Target, a DUF6488 family protein: MKLWKQTLIGTLFALSTLAAHAHGNHGDEEPISKDGATARGNKVIEMLVDSKKLQLSWKMTSAKEISSRDTPNGPVWVVSYQNPAESDTAKRTLYIFLDDVGNYLGANHTGTL

Starting antibody Fv, numbered sequentially along its heavy (H:) and light (L:) chains: VH: EVQLQESGPSLVKPSQTLSLTCSVTGDPDTKNPWSWIRKFPGNKLEYMGYITKDGEGTYHPSLKSRISITRDTSKNQHYLQLSSVTTEDTATYYCANLRRGYWGEGTLVTVSA VL: DIVLTQSPATLSVTPGDSVSLSCRASQSVGNLLHWYQQKSHESPRLLIKYVSRLLSGIPSRFSGSGSGTDFTLSINSVETEDFGMYFCQQGLQPPYTFGGGTKLEIK

Modelled complex:
């Protein structure tokens, strides 16, 4: 349903997670800050435009709202972007989801994971 | 160094309330949720629920009428209560911090007349 | 509830073999899929968060891949300490279900 659209964007995530598997420390990376989540969201926008998943006009947008959803496995960051250049009003808002340390988890236009 | 230890009765009669305590030593980690998970005979794991960092319990829908997860932050303890138990509640019970990957030793609870 | 189906139920191998364990979700879970190991007489141990993020201290012979509904845990050159149960868990929505597990055993 809506989640299978996130699956398509999730394949981009697999290309961007190379940093996750090299570290030997016992496990407690600090969660990123709200500012860190914003910076990561901005990089995800660039990646999605460069891979032609988003129109170029999305590079002109900035984060509108940053929040987190608590889960037992850790917080999931939600960074939203608004693009008035999108003619389809249902696609004018983009939600980017990040894990607790800022790795890309997926994106969609509904804000629902 | 963080240690989690479950304690409580190993034998409970049907219709009674199962009460377990999870004692945490080391880093109390009040910023992440704490979960209860049980393992049935046959190696089937069931996520029972968690208590949020704000103290709210969130429960598996099939258990919500008879489960309670609470905490006492001054004692560094989390509690599970499961009312109206049957033999089908026989399992090894674990407390866990899933974000950090910490699990308790587990405690086997047998429900038998 | 999101059902996670793990296959095979049992995988018998010789140390040194490379193996892949499958987890299939009944609906998309995005990348909110985690892997645990449970050896005999031990508690579960978190191996991998969010499909491919290896926890510190876990050997690099373990890796994860997939997205959406189809996920794989791979062990490159199985060692004797790797035998035991492996579970996947979805972190998308309550009740945050576990898969039925794969038993990795010596041939």

All structures and binding changes here are computed predictions, not measurements.

Q: How does S to R at position L:52, in CDR-L2, affect the starting design?

A: The mutant ranks about the same and is not kept. Arginine reaches target S16 where serine had no stable partner, apparently to little benefit.

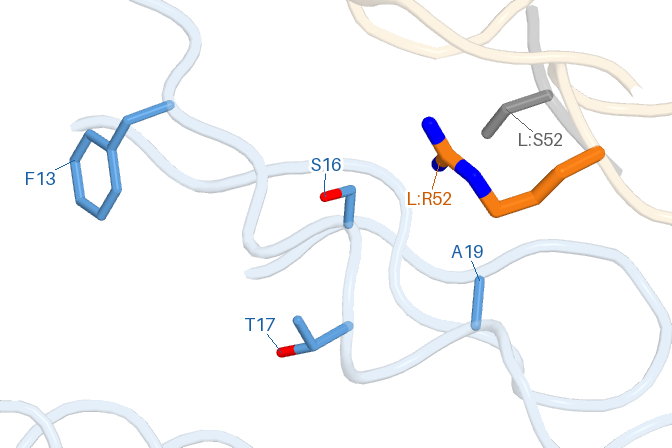
S to R at L:52 near S16 and T17, with the old side chain gray, the new orange and target residues blue. Dashes in these pictures mark polar contacts in a single prediction; the text goes by what most predictions agree on, which may be fewer bonds.

Q: What about L to W at position H:98 (CDR-H3) with L to H at position L:32 (CDR-L1)?

A: A large predicted loss. Tryptophan still meets target P72 and N73, but neighboring H:R99 loses its backbone hydrogen bond to P72. Histidine only grazes target L113, which leucine packed against. Either crowding or poorer hydrophobic contact could be responsible.

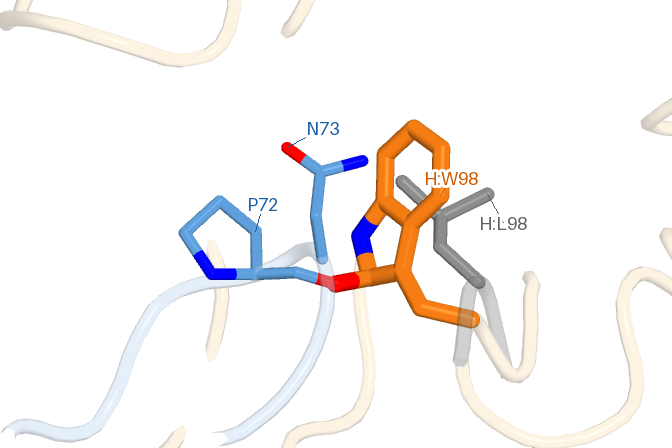
L to W at H:98 beside P72 and N73.

Q: How does R to H at position H:100 (CDR-H3) fare with S to E at position L:28 (CDR-L1)?

A: The ranking hardly moves, and neither is kept. H:100 gives up target D28 while L:28 picks up target F13; these contacts may be minor, or may cancel.

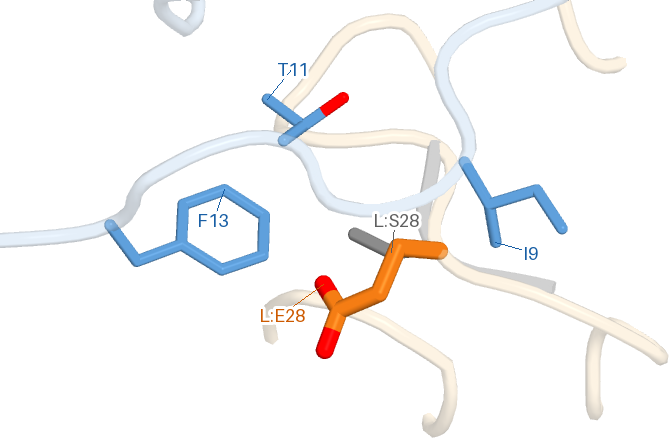
S to E at L:28 near I9, T11 and F13.

Q: What does P to L at position H:33, in CDR-H1, do?

A: It ranks far better and becomes the best design so far. Proline met only target P72; in a shifted pose, leucine covers D70, T71 and P72. Its longer, flexible hydrocarbon side chain probably fits this stretch more closely.

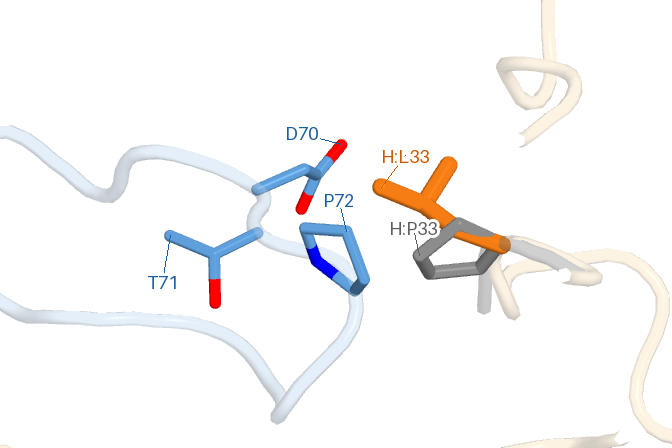
P to L at H:33 beside D70, T71 and P72.

Q: And L to Y at position H:33?

A: This ranks worse, so leucine stays. Tyrosine hydrogen-bonds to target D70 and reaches G74 but leaves T71 and P72, and L:N31 loses its hydrogen bonds to the target backbone. The ring may be too bulky to seat as leucine does.

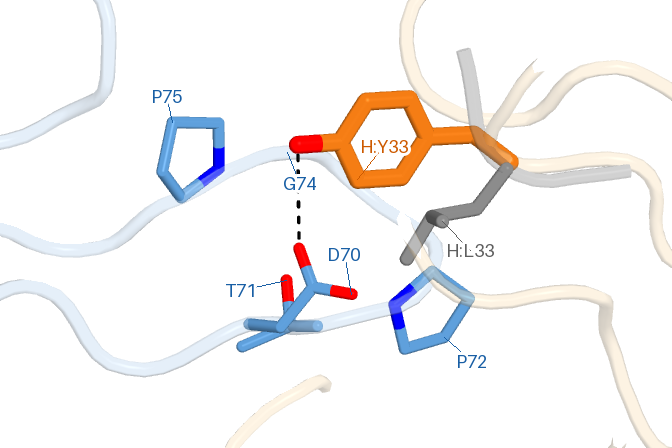
L to Y at H:33 near D70, P72 and G74.

Q: What follows from N to A at position L:31 and L to F at position L:32, both in CDR-L1?

A: A predicted gain, and both carry forward. Alanine gives up a hydrogen bond to the target Y104 backbone but keeps the backbone bond to L105. Phenylalanine extends leucine's contact with target L105 to V76 and L113. An aromatic ring plausibly suits this hydrophobic patch, though the substitutions are not tested separately.

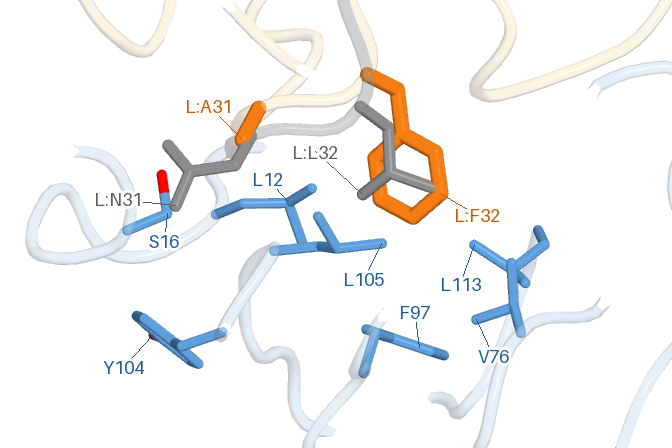
N to A at L:31 and L to F at L:32 near V76, L105 and L113.

Q: How does F to V at position L:32 do alongside Y to L at position L:50 (CDR-L2)?

A: The mutant ranks far worse than the best design so far. Both smaller residues retain target L105, but L:32 loses V76 and L113, and L:50 loses D99. Removing both rings probably leaves this surface poorly covered.

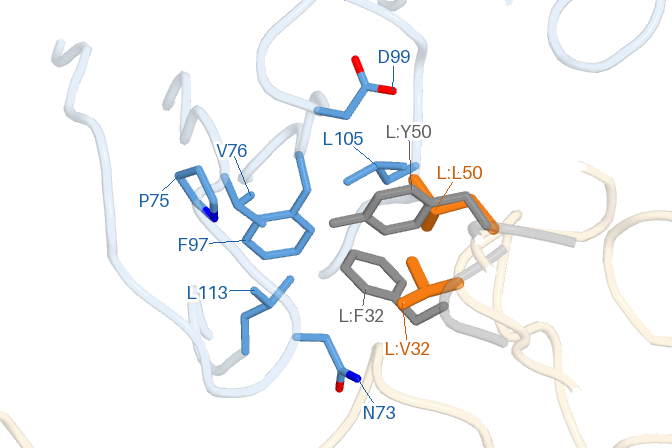
F to V at L:32 and Y to L at L:50 near V76, D99 and L105.

Q: What is the effect of A to V at position L:31?

A: A predicted loss. Valine still rests against target L105 but lacks the backbone hydrogen bond that asparagine and alanine both allowed. Branching next to the main chain may hold the backbones apart.

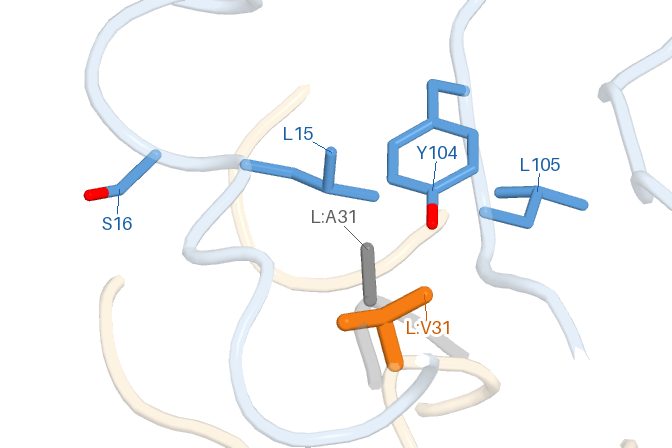
A to V at L:31 beside Y104 and L105.

Q: What about R to E at position L:53 (CDR-L2) with Q to F at position L:89 (CDR-L3)?

A: Together they rank far worse. Arginine's salt bridges to target D99 and D100 vanish, and glutamate, although hydrogen-bonded to N103, puts a like charge near D99. Phenylalanine contacts target P72 and N73 but cannot supply glutamine's hydrogen bond to N73. Both mismatches could contribute.

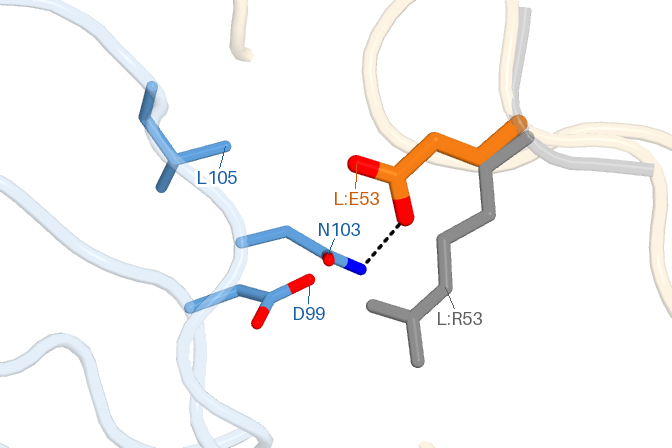
R to E at L:53 near D99 and N103.

Q: How do S to T at position L:52 and S to I at position L:56, both in CDR-L2, compare?

A: There is essentially no predicted change, and both serines stay. They only brushed the target; threonine finds no lasting partner, and isoleucine meets target D28, whose charge probably offers it little.

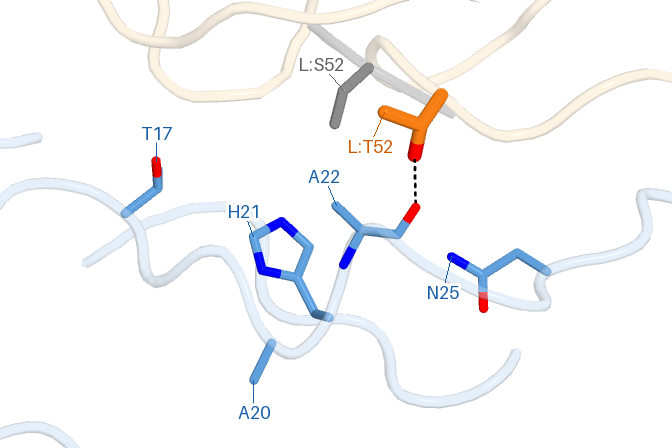
S to T at L:52 near T17, A20 and N25.

Q: What comes of R to Y at position L:53 with Y to S at position L:96 (CDR-L3)?

A: The pair ranks worse. L:Y53 trades the salt bridges to target D99 and D100 for contacts with A19, N103 and the Y104 backbone. Small L:S96 scarcely reaches target P72, which also loses H:L33 and the H:R99 backbone bond. Lost charge pairing and an uncovered proline are both plausible causes.

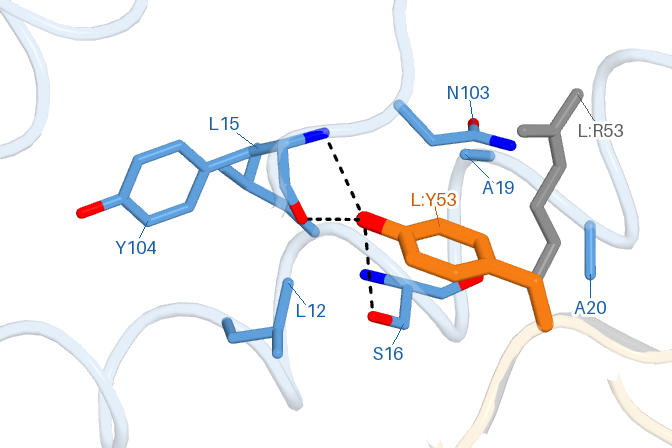
R to Y at L:53 near A19, N103 and Y104.

Q: How does G to L at position L:30 (CDR-L1) fare with L to F at position L:92 (CDR-L3)?

A: A predicted gain makes this the best design so far. Glycine merely skimmed target L105, whereas leucine lies against F97 and G106. At L:92, phenylalanine firms up a marginal contact with target L113. Both probably bury more hydrophobic surface, but their shares are unknown.

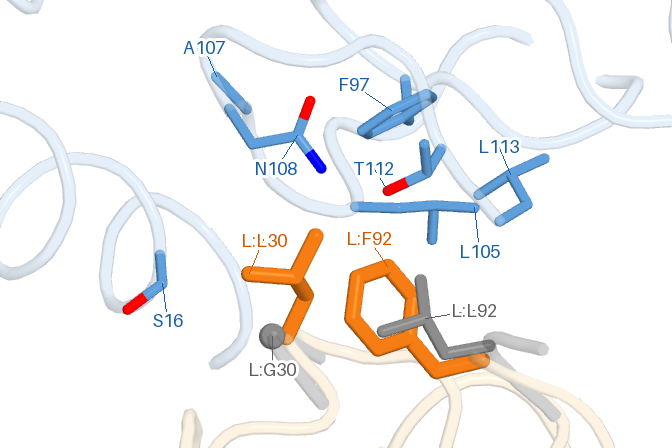
G to L at L:30 and L to F at L:92 near F97, L105 and L113.

Q: What about L to R at position H:98 with F to P at position L:32?

A: The predicted loss is large. Arginine keeps target P72 but loses N73, and the H:R99 backbone bond breaks. Proline abandons the ring's whole patch of target V76, F97, L105 and L113. Both hydrophobic contact areas appear to suffer.

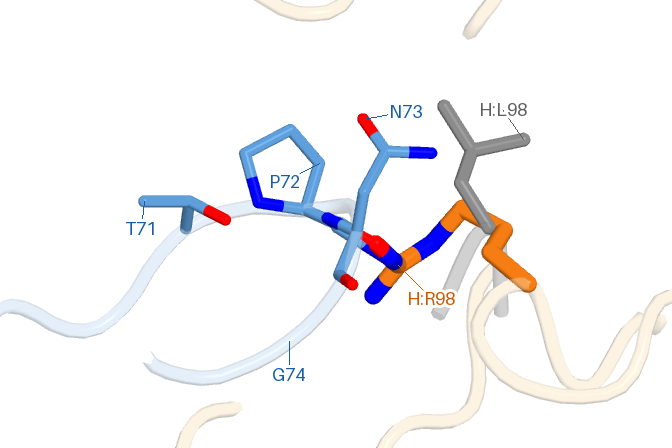
L to R at H:98 beside P72 and N73.

Q: What does G to T at position L:91, in CDR-L3, do?

A: It ranks worse. Threonine presses on target N73, which glycine only brushed, and the hydrogen bond from L:Q89 to N73 disappears. Glycine probably leaves the room that bond needs.

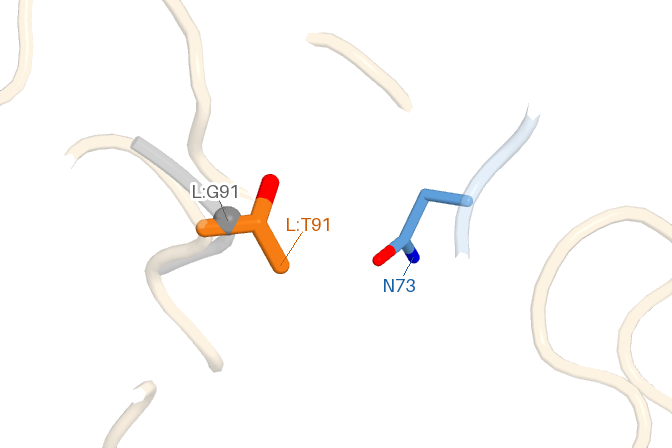
G to T at L:91 beside N73.

Q: How does F to V at position L:32 combine with S to R at position L:52?

A: The result is a predicted loss. Valine gives up target V76, F97 and L113 and hardly reaches L105, while arginine just grazes S16. Since the arginine alone was neutral in the starting design, the missing ring is the likelier cause.

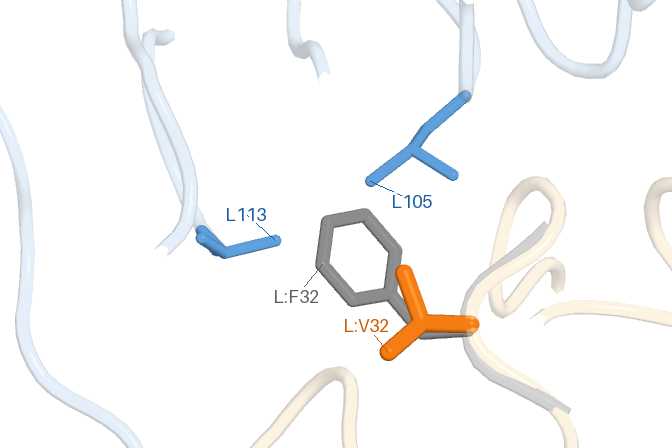
F to V at L:32 near L105 and L113.

Q: What happens with Y to R at position L:50 and Y to W at position L:96?

A: This mutant ranks far worse. Arginine keeps target L105 but loses D99 despite their opposite charges, and tryptophan contacts P72 as tyrosine did. These small contact changes do not explain so large a loss.

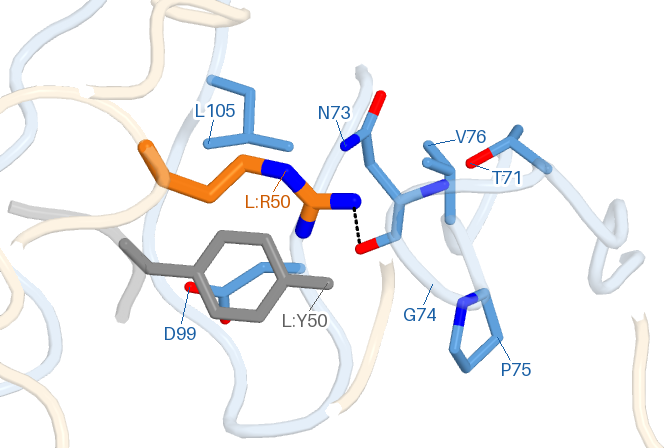
Y to R at L:50 near N73, D99 and L105.

The best design overall carries H:L33, L:L30, L:A31, L:F32 and L:F92, and ranks far better than the start, with a confidently predicted interface.

Its sequence: VH: EVQLQESGPSLVKPSQTLSLTCSVTGDPDTKNLWSWIRKFPGNKLEYMGYITKDGEGTYHPSLKSRISITRDTSKNQHYLQLSSVTTEDTATYYCANLRRGYWGEGTLVTVSA VL: DIVLTQSPATLSVTPGDSVSLSCRASQSVLAFLHWYQQKSHESPRLLIKYVSRLLSGIPSRFSGSGSGTDFTLSINSVETEDFGMYFCQQGFQPPYTFGGGTKLEIK

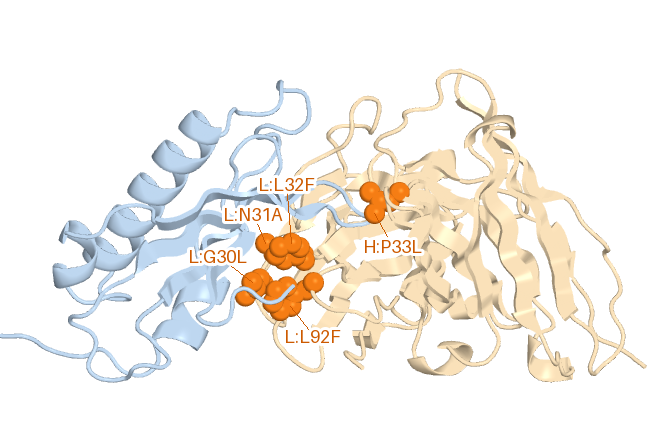
The final complex, target pale blue and binder pale orange, with side chains changed from the start as orange spheres.

The predictions favor a binder that encloses the target's D70 to P75 segment. Leucine at H:33 has the clearest support, with H:L98, H:Y47, H:Y50 and L:Y96 also surrounding P72. H:K53 pairs with D70, H:R99 bonds to the P72 backbone, and L:Q89 hydrogen-bonds to N73, helped, it seems, by glycine at L:91.

On the target's hydrophobic patch of V76, F97, L105 and L113, they favor large nonpolar side chains at L:30, L:32 and L:92, with L:Y50 alongside and a small L:A31 permitting the backbone bond to L105. Acidic D99 and D100 appear to suit arginine at L:53.

They disfavor tyrosine at H:33, valine at L:31, threonine at L:91 and, on evidence from paired substitutions, shrinking L:32 or replacing H:L98, L:Y50, L:R53 or L:Y96. The substitutions tried at L:28, L:52, L:56 and H:100 bring no evident predicted gain.